# Side-chain recognition between a nanobody and a stress-response A/B barrel protein

The target is a stress-response A/B barrel domain-containing protein from Eubacteriales, and the binder is a nanobody (VHH). All structures and binding effects described here are computational predictions, with no experimental measurement behind them.

Target sequence: MVKHIVFWNVRNDDQKKHNMEEMKKRLTALVGKVDGLISAEVGFNFNEKGYDLALYSIFKDKASLDGYQVHPDHLKVKEFVHSVITDRAVVDFEF

Starting nanobody: ELQLVESGGGLVQAGGSLTVSCAASGFLDDDTIMGWSRQAPGKERELVAAIAYNGKANYADTVKGRFTISRDNAKNTLYLQMNSLKPEDTAMYYCAAAVTVYNGGTSMDYFYWGQGTQVTVSG

Folding the sequences together gives this model.
């Protein structure tokens, strides 16, 4: 199985909290739409320092993660995410 | 600087077929995902298909089984073969690319769009 973990910072404007909630809503909604996406959790950092939020997701295998990267529903979510973030870091690993 | 130019749009009867093409000029690497979006009048833009450098492809449910995306990496050209066309497929079709840029262990995606090619399905 594969873990796909992503950290983001969201731009500091008066929509920051709304945009973080919308990211959480859209990312978690992909479960059941994307083949091989087993779970997706989004957490908000309760500390002021560090990244603003994280995705913790689990895929069946590397092939399912590859399919996710080109999935139209995910790419639509990625478009929104890109429009509101300032920074992104990713770690993918097997377990 | 990546530029995307679509061609091949036109008027087609319902049930017919059409291929649209996208020529990319500029740098493309193995991380670049290419795709096709469409926008009908009064509707939001919809991503209908995407393809990775290695040929892995995925489709929106609205076009599965009817549309085929492909890319020729040597020519930097993206194709969309559209079969069994319906009036609902009428839209401006845009070539798109998502390029990932890495900097010191972080990354950002940059999205590029063409000017579009009109596909009109009558019937």
């Amino acid at each position: 199985m594969v873990k796909h973990i992503v950290f983001w910072n969201v731009r500091n404007d008066d929509q920051k909290k709304h945009n973080m909630e919308e990211m959480k809503k859209r990312l978690t909604a992909l479960v059941g739409k994307v083949d091989g996406l087993i779970s997706a959790e989004v957490g908000f950092n309760f500390n002021e320092k560090g990244y603003d939020l994280a995705l913790y997701s689990i895929f069946k295998d590397k092939a399912s993660l590859d399919g996710y990267q080109v999935h139209p529903d995910h790419l639509k979510v990625k478009e929104f995410v890109h429009s509101v973030i300032t920074d992104r870091a990713v770690v993918d690993f097997e377990f | 600087e990546l530029q995307l130019v679509e061609s091949g749009g036109g008027l087609v009867q319902a049930g017919g077929s059409l291929t649209v093409s996208c020529a990319a000029s500029g740098f493309l690497d193995d991380d670049t995902i290419m795709g096709w979006s469409r926008q009908a009048p009064g509707k939001e833009r919809e991503l209908v298909a995407a393809i990775a450098y290695n040929g892995k492809a995925n489709y929106a449910d609205t076009v599965k089984g009817r549309f085929t995306i492909s890319r020729d990496n040597a020519k930097n050209t993206l194709y969309l073969q559209m079969n069994s066309l319906k009036p609902e497929d009428t839209a401006m079709y845009y070539c798109a690319a998502a390029v990932t840029v890495y900097n010191g262990g972080t990354s950002m995606d940059y999205f590029y769009w063409g000017q579009g090619t009109q596909v009109t399905v009558s019937g």

Residues are numbered sequentially along each chain, without an antibody numbering scheme. The target site combines a mostly helical stretch, D66 to H82, with loop residue I85 and the strand from T86 to A89. In the starting design, the nanobody's CDR1 and CDR2 loops meet the surface around target V70, while its framework touches target P72, L75 and E79. CDR3 spans target K78 and H82 and reaches the strand. Each variant is made from the running best and compared with it.

## 1. A50V

The CDR2 swap A50V gives a predicted loss against the starting design. Binder A50 rests against target V70, whereas the valine variant has no reliable pose. Valine keeps the hydrophobic character but adds two methyl groups close to the backbone, so the likely difficulty is a shortage of room.

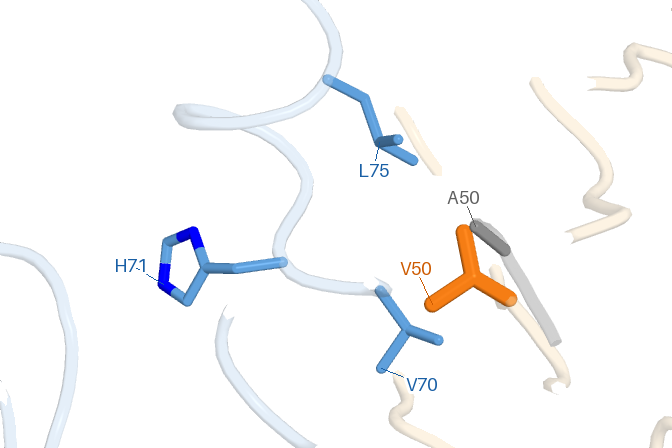
A50V with target V70, H71 and L75, showing the old side chain in gray, the new one in orange and target residues in blue. Here and below, any dashes link polar atoms that lie close in one sampled model; only those that persist from model to model count as bonds in the text.

## 2. N58A

A predicted loss follows from N58A, also in CDR2. The asparagine hydrogen-bonds to the backbone of target G67 and lies against V70, H71 and P72. The alanine variant cannot be placed with confidence. A methyl group offers neither the amide's hydrogen bond nor its reach, and either deficit could contribute.

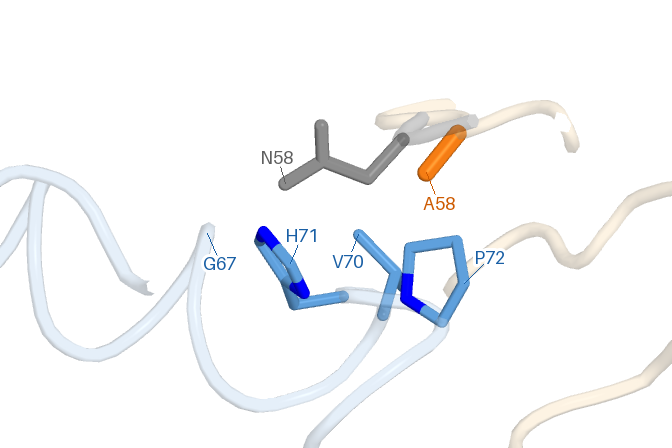
N58A beside target G67, V70, H71 and P72.

## 3. K56Q

K56Q leaves predicted binding essentially unchanged. In CDR2, the lysine touches target G67 and the glutamine touches neighboring D66 instead. Elsewhere, binder E44 gains a salt bridge to target K76, without a net benefit. A positive charge at position 56 appears dispensable, but the swap is not kept.

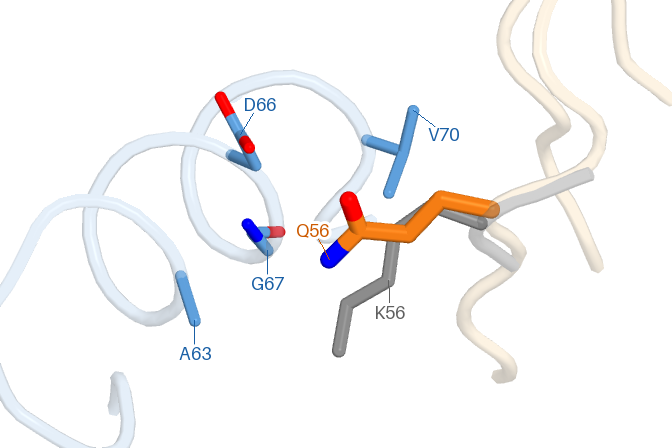
K56Q near target A63, D66, G67 and V70.

## 4. F111Q

In CDR3, F111Q brings a predicted loss. The phenylalanine ring lies across target K78, E79 and H82, and no dependable pose emerges with glutamine. Even charged residues carry hydrocarbon segments, and a broad ring probably covers this helical surface better than a flexible amide can.

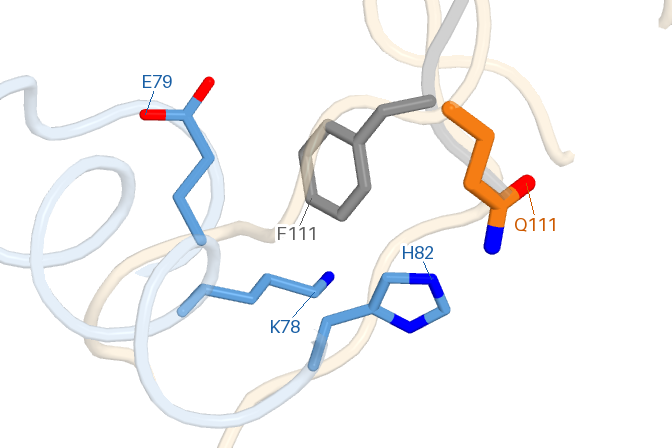
F111Q laid onto the earlier design's pose, with target K78, E79 and H82.

## 5. S107Y

The outcome of S107Y is a predicted loss, so the starting design remains the running best. Binder S107, in CDR3, pairs backbone to backbone with target R88 and makes a further hydrogen bond to it. The tyrosine variant's placement is uncertain. Its hydroxyl sits much farther from the backbone, on a bulky ring, and plausibly cannot stand in for that of serine.

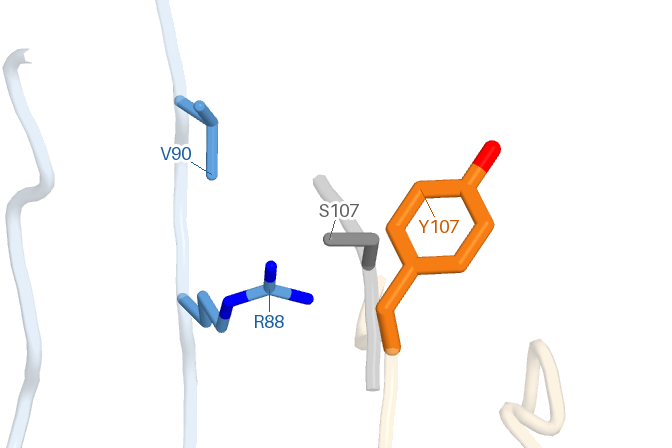
S107Y alongside target R88 and V90.

## 6. M108L

M108L yields a predicted gain and becomes the running best. At this CDR3 position, methionine and leucine both contact target I85, T86 and D87, while nearby binder T106 gains a hydrogen bond to D87 after the swap. Leucine is similarly hydrophobic but less flexible, and may help the loop settle against the strand.

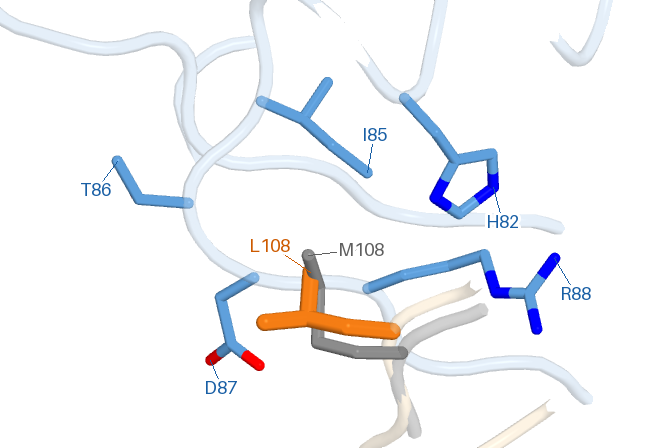
M108L with target H82, I85, T86, D87 and R88.

## 7. I33L

Added to the M108L design, I33L produces a predicted loss. Binder I33, in CDR1, sits against target Q69 and V70, but the leucine variant has no well-defined binding mode. Because the two side chains are isomers, the result points to shape: branching next to the backbone may suit this spot better than branching farther out.

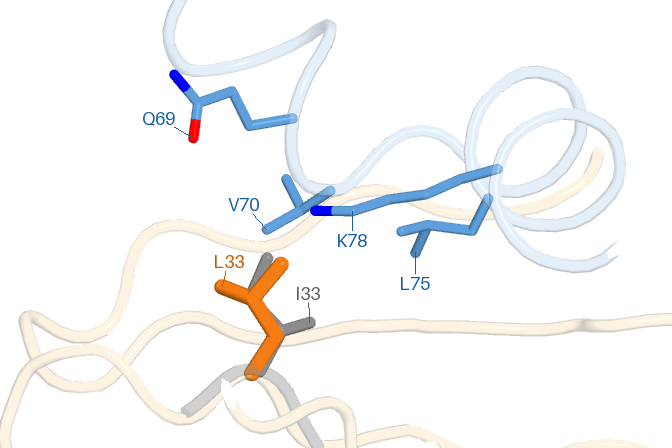
I33L near target Q69, V70, L75 and K78.

## 8. D109L

A large predicted loss accompanies D109L in CDR3. In the running best, the aspartate forms salt bridges with target K78 and R88, rests against K78 and H82, and makes a backbone hydrogen bond to H82. The leucine variant lacks a trustworthy pose. It most likely suffers from removing the negative charge that links a basic residue on the helix to another on the strand.

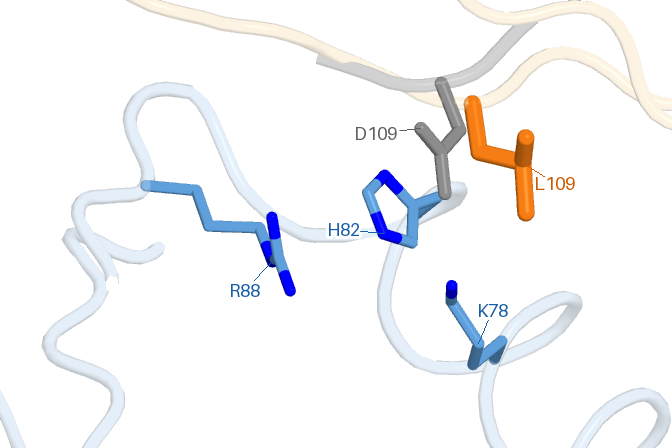
D109L among target K78, H82 and R88.

## 9. S107W

S107W causes a large predicted loss. Serine's hydrogen bonds to target R88 give way to a complex too uncertain to interpret. As with tyrosine, a big aromatic side chain may be hard to accommodate where the two backbones must approach closely, and it cannot copy serine's short polar contact.

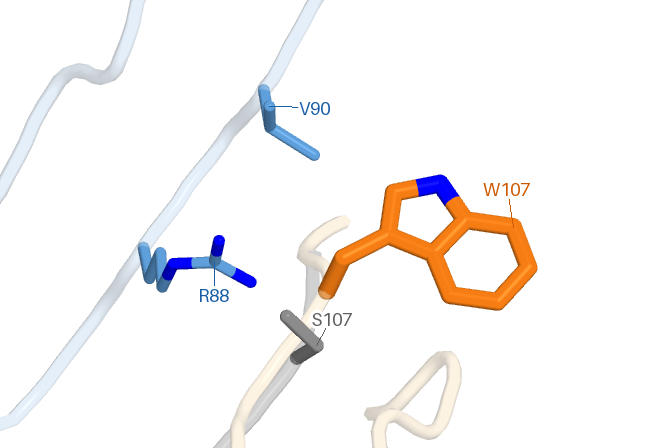
S107W beside target R88 and V90.

## 10. A50K

With A50K, the predicted loss is large. Alanine's methyl group contacts target V70, whereas the lysine variant finds no convincing pose. A long, charged side chain would need both space and water or a polar partner. Taken with A50V, this suggests a tight, nonpolar spot.

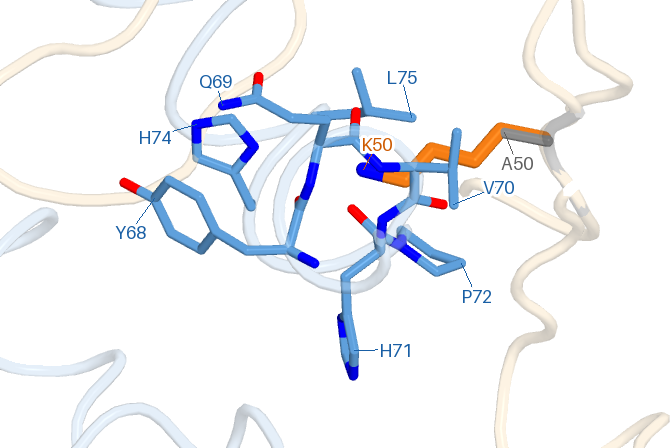
A50K laid onto the earlier design's pose, with target residues including V70, H71, P72 and L75.

## 11. S107G

The swap S107G results in a large predicted loss. Glycine could in principle retain serine's backbone pairing with target R88, but the variant cannot be positioned reliably. Excess bulk therefore cannot be the whole explanation at this position. Removing the hydroxyl probably costs a hydrogen bond, and glycine may also loosen the loop.

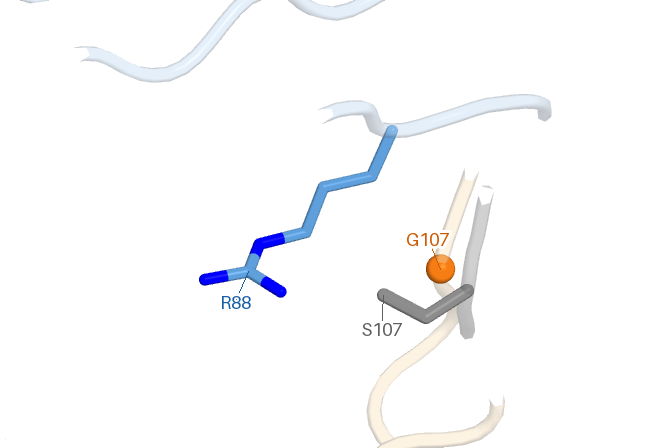
S107G next to target R88.

## 12. A52E

A52E, in CDR2, leads to a large predicted loss. Binder A52 only grazes target V70, and the glutamate variant's pose is unresolved, so the contacts explain little. Crowding is one possibility, and bringing a negative charge near target D66 is another.

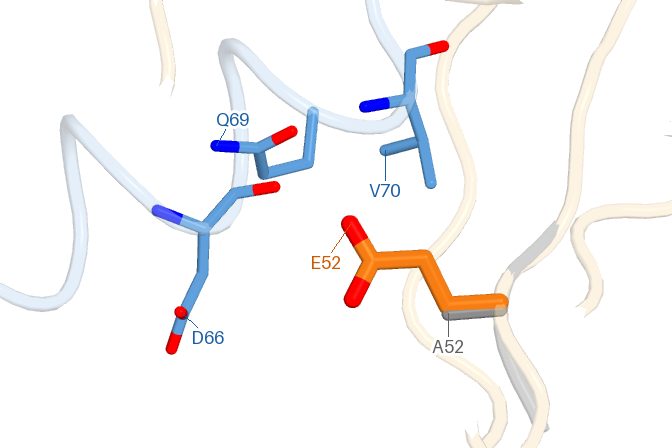
A52E laid onto the earlier design's pose, with target D66, Q69 and V70.

## 13. K56V

A predicted gain comes with K56V, which joins M108L in the running best. In the M108L design, binder K56 touches target D66 without forming a salt bridge, and valine keeps that contact. Elsewhere, binder R45 gains a salt bridge to target E79. Since glutamine made little difference earlier, valine's compact shape may matter more than the removal of charge, although the local contacts do not establish this.

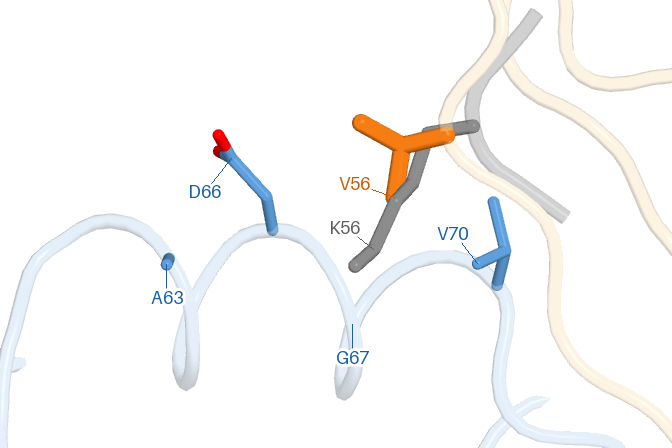
K56V with target A63, D66, G67 and V70.

## 14. V56F

V56F incurs a large predicted loss, and valine stays. Where valine touches only target D66, phenylalanine reaches D66, G67 and V70, so a lack of contact cannot explain the result. The ring may disturb the fit around target V70, which binder I33, A50 and N58 already engage. A wider contact is not necessarily a better one.

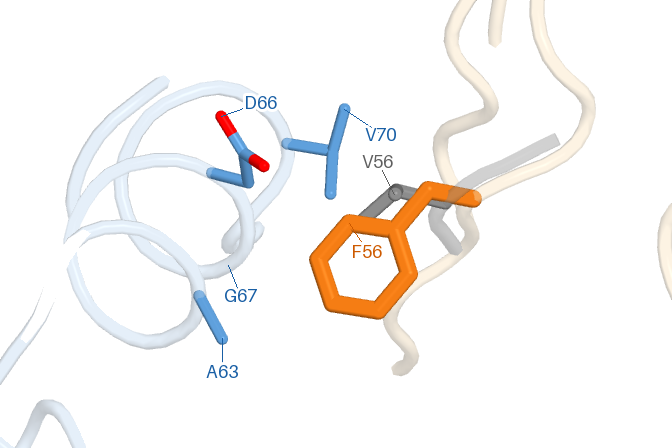
V56F near target A63, D66, G67 and V70.

## 15. S107Q

For S107Q, the result is a predicted loss. Glutamine preserves the backbone pairing with target R88 but drops serine's additional hydrogen bond. Binder D109 also loses its salt bridge to R88, while gaining contact with target H82. Together with the tyrosine, tryptophan and glycine variants, this suggests that serine's short hydroxyl helps hold R88 within a polar network.

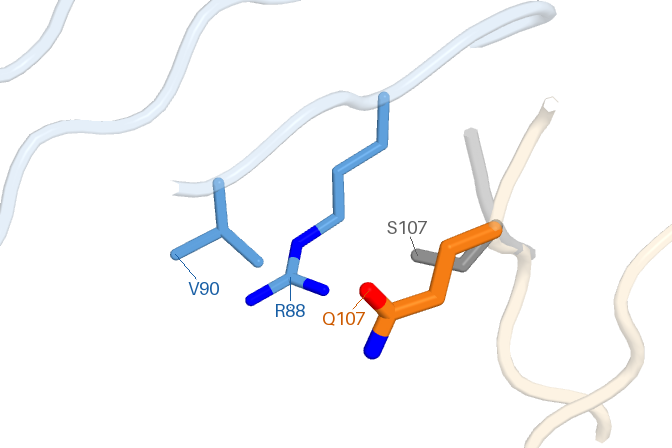
S107Q with target R88 and V90.

## 16. A98I

A98I delivers a large predicted gain and is carried forward. Binder A98, in CDR3, has no persistent contact with the target, whereas isoleucine reaches target L75. Elsewhere, binder A60, T106 and D109 gain contacts with target P72, R88 and H82, respectively, while binder F111 loses its contact with H82. The larger hydrophobic side chain probably fills a gap and lets the interface seat somewhat differently.

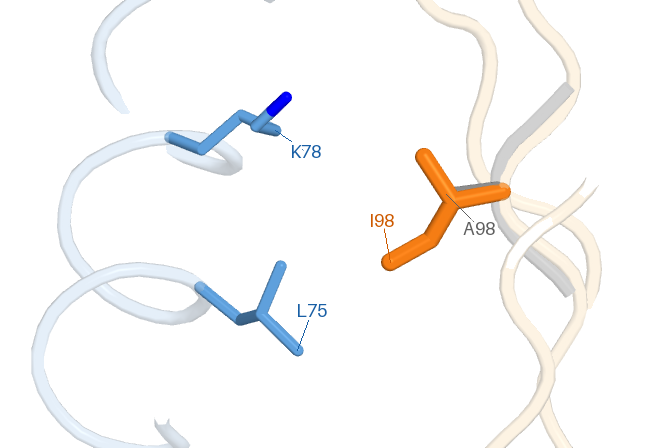
A98I beside target L75 and K78.

## The overall best design

The best design carries K56V+A98I+M108L. It shows a large predicted gain over the start, and its interface is modelled with confidence.

Final nanobody: ELQLVESGGGLVQAGGSLTVSCAASGFLDDDTIMGWSRQAPGKERELVAAIAYNGVANYADTVKGRFTISRDNAKNTLYLQMNSLKPEDTAMYYCAAIVTVYNGGTSLDYFYWGQGTQVTVSG

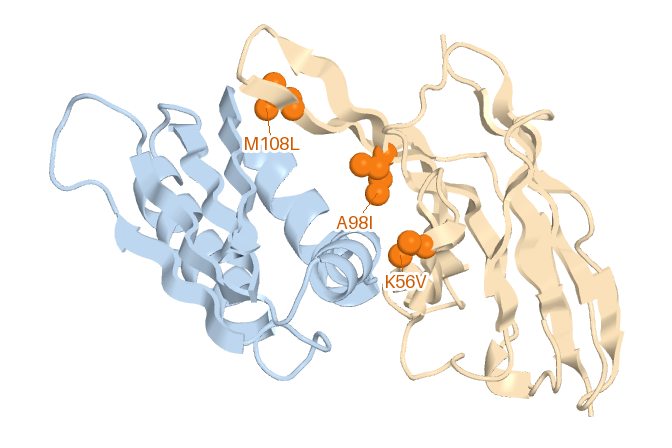
The whole final complex, with the target in pale blue, the binder in pale orange and the side chains of K56V+A98I+M108L as orange spheres.

## What this target wants from a binder

On the helical surface, the predictions favor nonpolar side chains sized to the available space. Isoleucine at binder position 98 reaches target L75, I33 and the small A50 fit against target V70, and a compact valine at 56 meets target D66. Binder N58 supplies an amide for the backbone of target G67, and F111 lays an aromatic ring over target K78 and E79.

Toward the strand, they favor leucine at binder position 108, serine at 107 to hydrogen-bond with target R88, and aspartate at 109 to bridge target K78 and R88. In the final model, binder T106 also hydrogen-bonds to target D87, binder L47 and A60 touch target P72, and binder E44 and R45 pair with target K76 and E79, although no swap tests these residues.

The predictions disfavor enlarging binder A50, placing glutamate at 52 or phenylalanine at 56, and shifting the branch point at 33. They also weigh against giving up the amide at 58, the short hydroxyl at 107, the negative charge at 109 or the ring at 111.